The target is an MFS transporter: MRRKKYEVTDFNTMIQIIDSSTTVRLGFNTDNIPYIVPLSFGYEVVDGTIILYVHSASEGHKVDLISKNSQIKVEFDNFIKYYSVGHNFTCSYNSLMAEGKIEAILDDDEKLKALNLLLNHCDFSKKIDSNAKCMKITNVYKITLSNLSCKVHD

The starting binder is a nanobody, numbered sequentially along its chain: EVQLVESGGGLVQPGGSLRLSCAASGRGFSRYSLAWFRQAPGQEREFVAGILSRDGTTLYADSVRGRFTNSRDNSKNTLYLQMNSLRAEDTAVYYCAAARVVTDRDLKLLRLLTYWGQGTLVTVSS

Computed backbone of the complex, before any changes:
């Protein structure tokens, strides 16, 4: 039997976890040991679907993994504090798990939008335009989330 | 984290005007689409007005179009609702809300709004 005490199904709570997070963990399938990478991200909600945006500065291991399998695991978590309840020591936290489909963004207009959403989420106030150097040197991906599960422990 | 605080509610006669404010603390408003909702006693919360973050497009419910004006001041992290020609049926608690949604349909859906204020009461009565 699964413990459901901390399970949350409310969409707004799930979005608050994402919005308050600075990084996301992406889990890629491999033939052996899973590959997990933390990345900065941006996001938006489109027609009730959560879309994440991430970037990579160069070719590498995750580019190869994406070409083999675009289905990934997505994880957010936030630790809040430790506290005592009677004789027990416990903590406040939240976490969100999702499945994701990761796809490269090839269109320059879409890439520009994604990069600015990412910069905005990271509290960087400067916007970039189509002439910015990062438009040429950065791989940008979108990740469409599904099958979300969420826990909140106050 | 984002906290939203509404102010400017009160008692006003029919035909009068009020201006509501919603101030953000923490993160600024520039990243979010913003909306006003209202709730009369015994009714569900309903959309009043909105501003999309994507392009600044303003939206209004049919019942308030032409009477209410929605605006934002990103330098002050404040959303405003100018309410003119007030009617008894405008009596409600007014809430401001914020979300990273991109379409007008999504901004009108209660379940997609991420942050909510606690509300400010507007009473229109002679």
């Amino acid at each position: 039997m699964r413990r459901k005490k901390y399970e949350v199904t409310d969409f707004n709570t799930m979005i608050q976890i994402i919005d308050s997070s600075t990084t996301v963990r992406l889990g890629f399938n491999t033939d052996n040991i899973p590959y997990i990478v933390p990345l900065s991200f941006g996001y938006e909600v489109v027609d009730g679907t959560i879309i994440l945006y991430v970037h990579s500065a160069s070719e590498g291991h995750k580019v190869d993994l994406i070409s083999k399998n675009s289905q990934i695991k997505v994880e957010f978590d936030n630790f809040i504090k430790y506290y005592s309840v009677g004789h027990n020591f416990t903590c406040s936290y939240n976490s969100l798990m999702a499945e994701g489909k990761i796809e490269a963004i090839l269109d320059d207009d879409e890439k520009l939008k994604a990069l600015n959403l990412l910069l905005n989420h990271c509290d960087f106030s400067k916007k970039i335009d189509s002439n910015a150097k990062c438009m040429k040197i950065t791989n940008v991906y979108k990740i469409t989330l599904s099958n979300l599960s969420c826990k909140v422990h106050d | 984290e984002v906290q939203l605080v509404e102010s400017g509610g009160g008692l006003v006669q029919p035909g009068g005007s009020l201006r509501l404010s919603c101030a953000a603390s923490g993160r600024g408003f520039s990243r979010y689409s913003l909306a006003w909702f209202r709730q009369a006693p015994g009714q569900e919360r309903e959309f009043v007005a909105g501003i999309l973050s994507r392009d600044g497009t303003t939206l209004y419910a049919d019942s308030v179009r032409g009477r209410f004006t929605n605006s934002r001041d990103n330098s002050k992290n404040t959303l405003y609702l100018q309410m003119n020609s007030l009617r008894a049926e405008d009596t409600a608690v007014y809430y401001c809300a914020a979300a990273r949604v991109v379409t007008d349909r999504d901004l009108k859906l209660l379940r997609l709004l991420t942050y909510w204020g606690q509300g400010t009461l507007v009473t229109v009565s002679s």

Every structure and every effect on binding described here is a computational prediction, not a measurement.

Q: The binder's Arg105 forms a salt bridge with target Asp47, its Asp106 hydrogen-bonds to the target backbone at Asp47 and Gly48, and its Tyr115 rests against target Gln16 and Asp19, hydrogen-bonding to the latter. May I ask whether Arg105→Ser/Asp106→Ser/Tyr115→Asp is bad news for binding?

A: Yes, it is predicted to be very bad news. No reliable binding position emerges. Shortened side chains and a new negative charge near target Asp19 could both contribute.

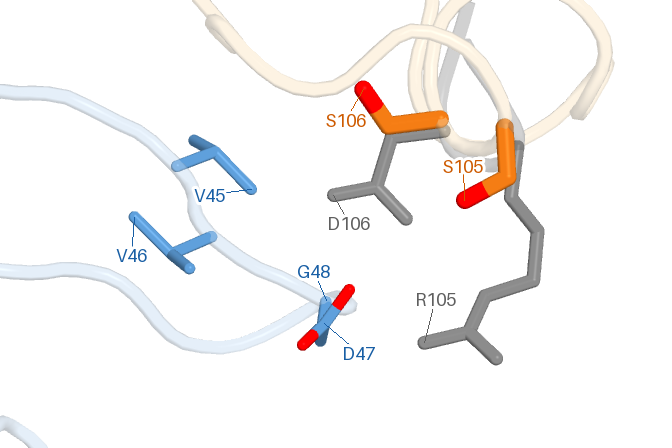
Asp106→Ser and Arg105→Ser are overlaid on the parent's pose near target Asp47 and Gly48, with old side chains gray, new ones orange and target residues blue. These views use one predicted model apiece and draw its polar contacts as dashes; the description keeps to bonds found in a majority of the models.

Q: The binder's Arg27 pairs with target Asp123 and hydrogen-bonds to the backbone of Asp19 and His121. Binder Arg100 lies against target Tyr43, hydrogen-bonds to Asn120 and joins Val45 backbone to backbone. Could Arg27→Ser/Arg100→Ala give a tighter hold?

A: No, the modelled hold is far looser, and the binder's placement becomes uncertain. Small side chains probably cannot reach the arginines' partners.

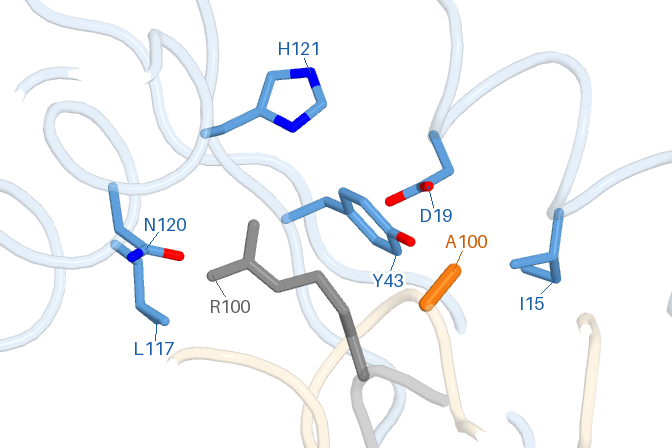
Arg100→Ala is overlaid on the parent's pose near target Tyr43 and Asn120.

Q: Besides Asp106 at the target's Asp47 loop, the binder's CDR3 carries Leu113 and Thr114, whose backbones hydrogen-bond to target Asn12 and Gln16 respectively. Thr114 also leans on target Ile15 and Gln16. How does Asp106→Gly/Leu113→Ile/Thr114→Val stack up against the parent sequence?

A: Far behind in predicted binding, with no dependable pose. Glycine removes a hydrogen-bonding side chain and may loosen the loop, but its share of the loss is unknown.

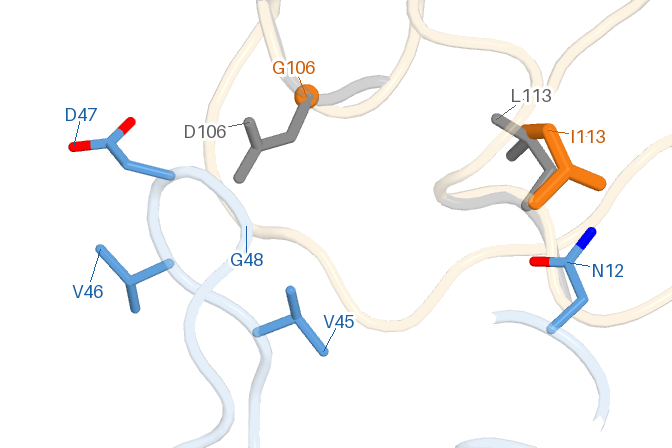
Asp106→Gly and Leu113→Ile are overlaid on the parent's pose near target Asn12, Asp47 and Gly48.

Q: Is Arg100→Met alone, at the binder position touching target Tyr43, Val45 and Asn120, likely to harm binding?

A: Yes, it is predicted to be very harmful, and the binder cannot be placed reliably. Methionine is long and flexible but uncharged, which suggests that this position needs a polar, positive tip as well as reach.

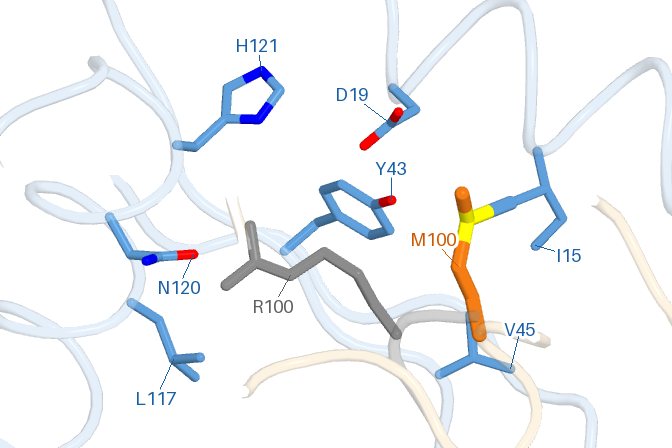
Arg100→Met is shown with target Tyr43, Val45 and Asn120.

Q: The binder's Tyr32, in CDR1, sits against target Asp19 and hydrogen-bonds to it. Is Tyr32→Ala bad news for binding?

A: Yes, computed binding falls sharply, leaving no trustworthy pose. Alanine removes both the ring and its hydroxyl, so either loss could be responsible.

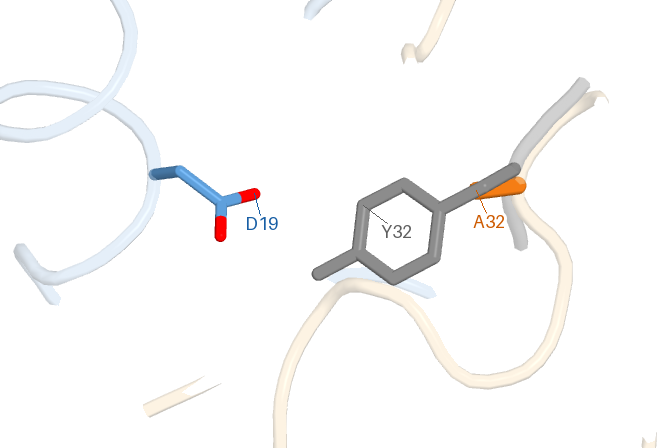
Tyr32→Ala is shown with target Asp19.

Q: The binder's Arg27 reaches target Asp19, His121 and Asp123, while its Leu110 only grazes target Asn12. Could Arg27→Ser/Leu110→Met tighten the hold?

A: No, a much looser hold is expected, and the new contacts are uncertain. Arg27 has more to lose and is the likelier cause, though this step does not isolate it.

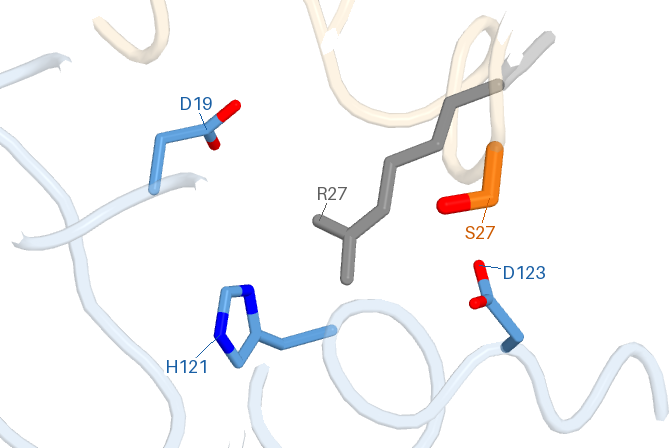
Arg27→Ser is overlaid on the parent's pose near target Asp19, His121 and Asp123.

Q: The binder's Arg111 brushes target Phe11 and Asn12, its Leu112 nestles against target Phe11 and Gly48, and its Tyr115 meets target Gln16 and Asp19. How does Arg111→His/Leu112→Ala/Tyr115→Phe compare with the parent sequence?

A: Its predicted binding is far behind, so the starting design remains the parent. No clear pose emerges, but losing leucine's hydrophobic bulk or tyrosine's hydrogen bond to target Asp19 could explain the drop.

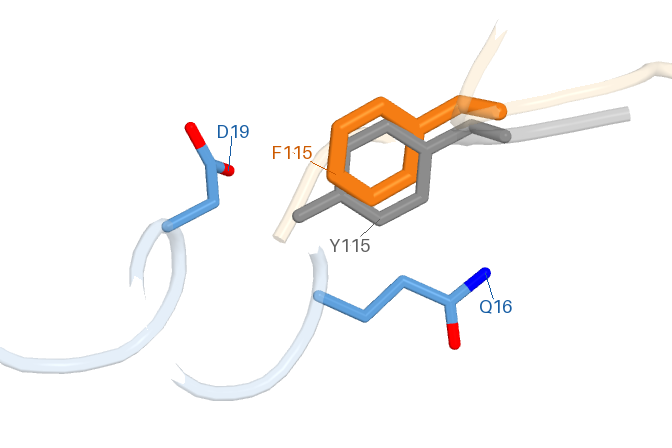
Tyr115→Phe is shown with target Gln16 and Asp19.

Q: The binder's Arg31, in CDR1, lies against target Asn120, hydrogen-bonds to its backbone and forms a salt bridge with Asp123. Is Arg31→Trp likely to be harmful?

A: No, it is predicted to be beneficial and joins the parent sequence. Tryptophan spreads across target Asn116, Leu117, Asn120 and Lys127. Its broad ring apparently covers enough surface to outweigh the lost polar bonds and the lost contact between binder Tyr115 and target Gln16.

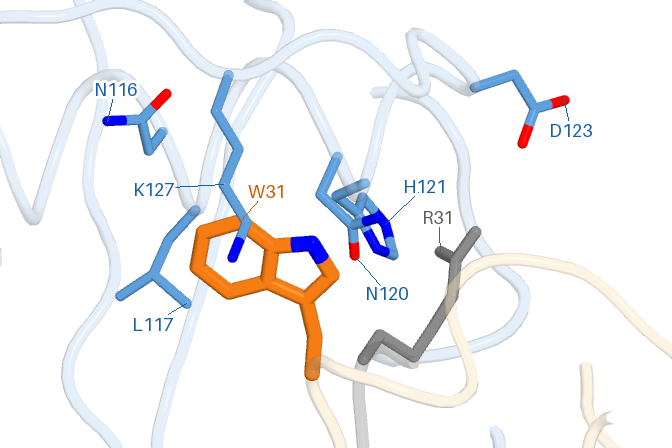
Arg31→Trp is shown with target Asn116, Leu117, Asn120, Asp123 and Lys127.

Q: The binder's Arg100 engages target Tyr43, Val45 and Asn120, while its Arg111 skims target Phe11 and Asn12. May I ask whether Arg100→Lys/Arg111→Ser is bad news?

A: No, it is good news for predicted binding, and both substitutions carry forward. The new residues keep the same contacts, and the backbone of binder Thr114 gains a hydrogen bond to target Asn12. Lysine, unlike methionine, preserves the positive tip, which may be why it is tolerated. The contacts do not reveal which substitution brings the gain.

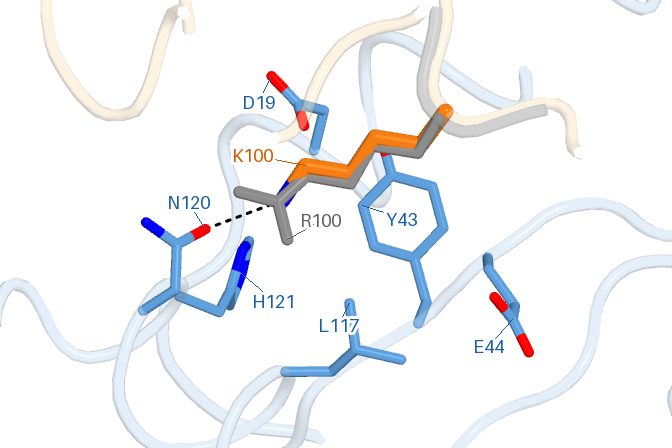
Arg100→Lys is shown with target Asp19, Tyr43 and Asn120.

Q: The binder's Trp31 covers target Asn116, Leu117, Asn120 and Lys127. Could the reversal Trp31→Arg give this parent a tighter hold?

A: No, the computed hold is far looser, so Trp31 stays. Arginine regains the salt bridge to target Asp123 and hydrogen-bonds to Asn120 and His121. Binder Lys100 and Tyr115 also gain contacts, but Val102, Asp106 and Thr114 lose hydrogen bonds to target Val45, Gly48 and Asn12 respectively. Tryptophan may therefore help seat CDR3 as well as cover its own patch.

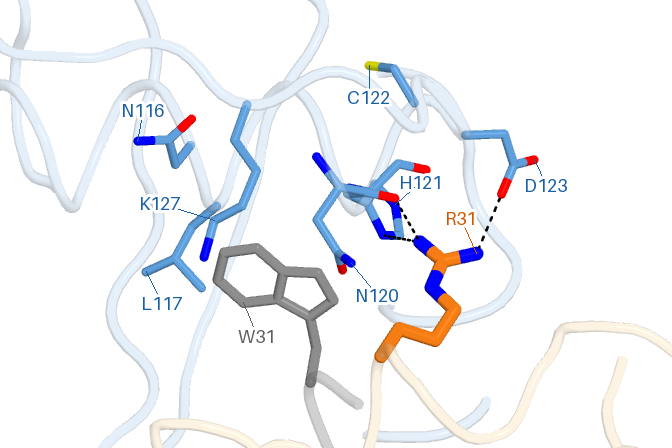
Trp31→Arg is shown with target Asn120, His121 and Asp123.

Q: The binder's Asp106 hydrogen-bonds to the target backbone at Asp47 and Gly48, close to Asp47's like charge, and its Tyr115 bonds to target Asp19. How does Asp106→Lys/Tyr115→Arg stack up against the parent sequence?

A: Far behind in modelled binding, without a credible pose. Positive charges near the target's aspartates seem unable to replace the specific fit of one or both original residues.

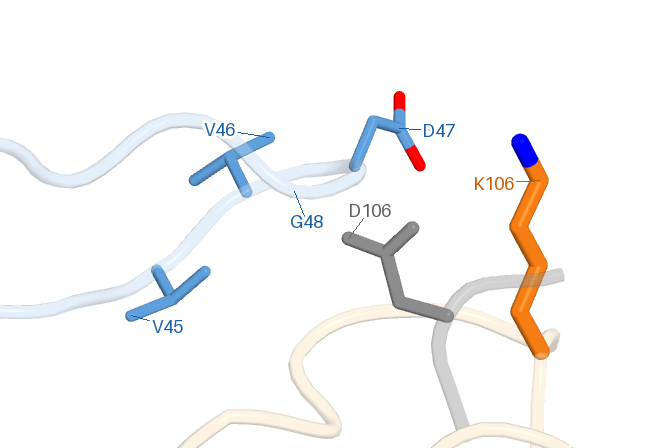
Asp106→Lys is shown with target Val46, Asp47 and Gly48.

Q: The binder's Val102 fits against Glu44 and Val46 on a target strand and shares a backbone hydrogen bond with its Val45. Is Val102→Leu likely to harm binding?

A: Yes, the predicted harm is large, and the binder has no settled placement. Both residues are hydrophobic, so shape probably matters: valine is shorter, and its branching close to the backbone favors a strand conformation.

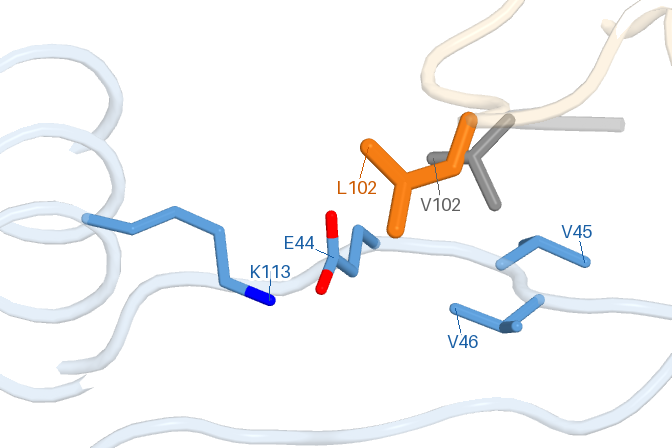
Val102→Leu is shown with target Glu44, Val45 and Val46.

Q: The binder's Trp31 covers the patch around target Leu117, its Val102 lies along target Glu44 to Val46, and its Arg105 pairs with target Asp47. Is Trp31→Tyr/Val102→Thr/Arg105→Phe bad news for binding?

A: Yes, very bad news by prediction, with no reliable contacts to inspect. A smaller ring, a polar group at the strand and a lost salt bridge are all plausible causes.

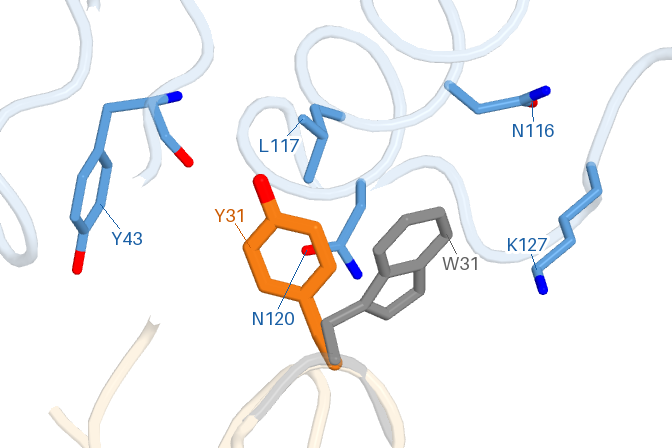
Trp31→Tyr is overlaid on the parent's pose near target Asn116, Leu117, Asn120 and Lys127.

Q: Could Arg105→Asp alone, at the binder's salt bridge with target Asp47, give a tighter hold?

A: No, the expected hold is far looser and the pose is unresolved. Reversing the charge probably turns attraction to this acidic loop into repulsion.

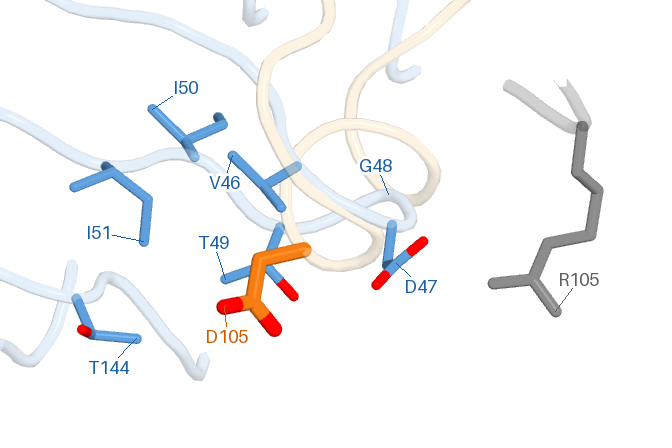
Arg105→Asp is overlaid on the parent's pose near target Val46, Asp47 and Gly48.

Q: The binder's Val101 rests on target Val45, and its Trp31 on the patch around target Leu117. How does Trp31→Tyr/Val101→Glu compare with the parent sequence?

A: It falls far behind in computed binding and cannot be positioned with confidence. Burying a charge against valine is probably costly, although the smaller ring at binder position 31 may also contribute.

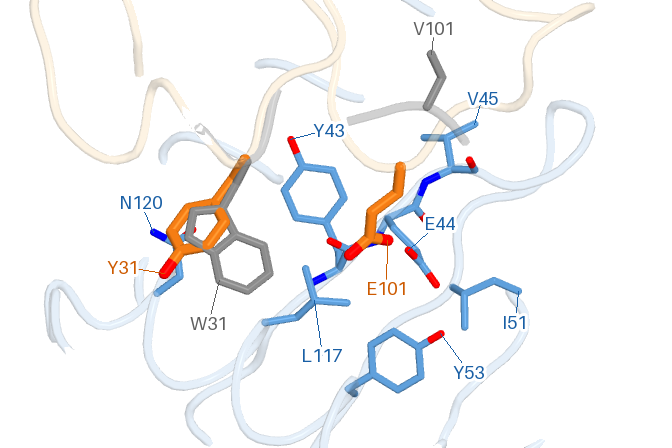
Trp31→Tyr and Val101→Glu are overlaid on the parent's pose near target Val45, Leu117 and Asn120.

Q: In the binder's CDR1, Gly28 grazes target Asn120, Ser30 has no steady partner, and Tyr32 hydrogen-bonds to target Asp19. Is Gly28→Gln/Ser30→Asp/Tyr32→Phe likely to be harmful?

A: No, it is predicted to be beneficial, and all three substitutions are kept. Gln28 settles against target Ser125, Asp30 lightly touches target Asn120, Ser125 and Lys127, and Phe32 brushes target Asp19 and Tyr43. Binder Arg27 stops resting on target Asp123 and gains a salt bridge with Asp19 and a hydrogen bond to its backbone. Set beside Tyr32→Ala, this suggests that the ring matters more than the hydroxyl, though no single substitution can take the credit.

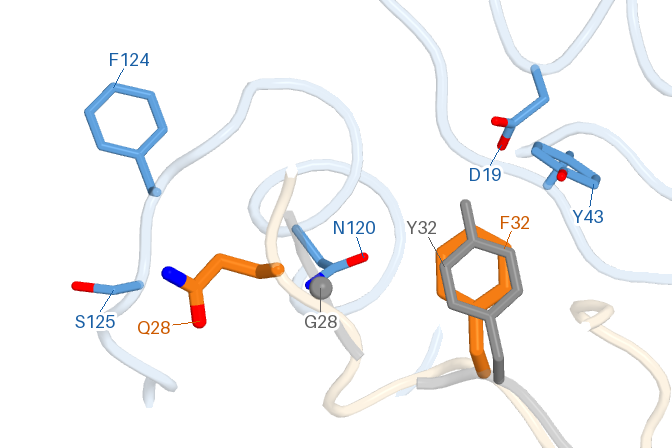
Gly28→Gln and Tyr32→Phe are shown with target Asp19, Tyr43, Asn120 and Ser125.

The best design overall carries Gly28→Gln/Ser30→Asp/Arg31→Trp/Tyr32→Phe/Arg100→Lys/Arg111→Ser: EVQLVESGGGLVQPGGSLRLSCAASGRQFDWFSLAWFRQAPGQEREFVAGILSRDGTTLYADSVRGRFTNSRDNSKNTLYLQMNSLRAEDTAVYYCAAAKVVTDRDLKLLSLLTYWGQGTLVTVSS

Its predicted binding is far better than that of the start, and its interface is modelled with moderate confidence.

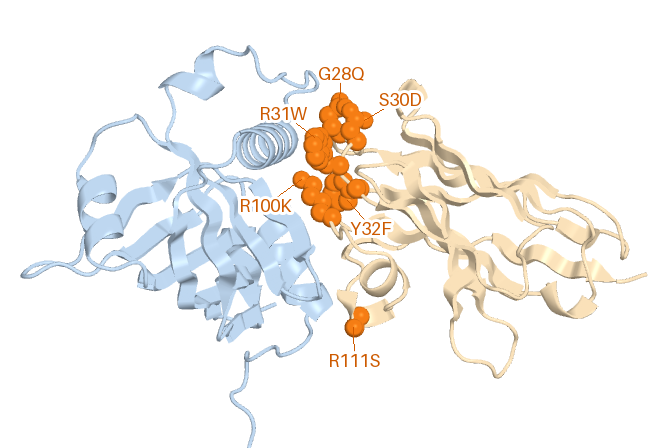
The final complex shows the target in pale blue and the binder in pale orange, with side chains that differ from the start as orange spheres.

Against this target, the predictions favor a CDR1 with tryptophan at 31 to cover the surface around target Leu117 and Asn120, an aromatic ring at 32, and probably arginine at 27 near target Asp19. In CDR3, they favor a positive side chain at 100 and compact hydrophobic residues at 101 and 102 along the target strand from Tyr43 to Val46. Binder Arg105 is preferred over aspartate, although its salt bridge is not among the final model's main contacts.

The binder's Asp106 holds the target's Asp47 loop, and its Leu112 to Tyr115 line the target helix from Phe11 to Asp19. These look worth keeping, though, like binder Arg27 and Val101, they are changed only in combinations. The predictions most clearly disfavor arginine at binder position 31, alanine at 32, uncharged methionine at 100, the longer leucine at 102 and a negative charge at 105.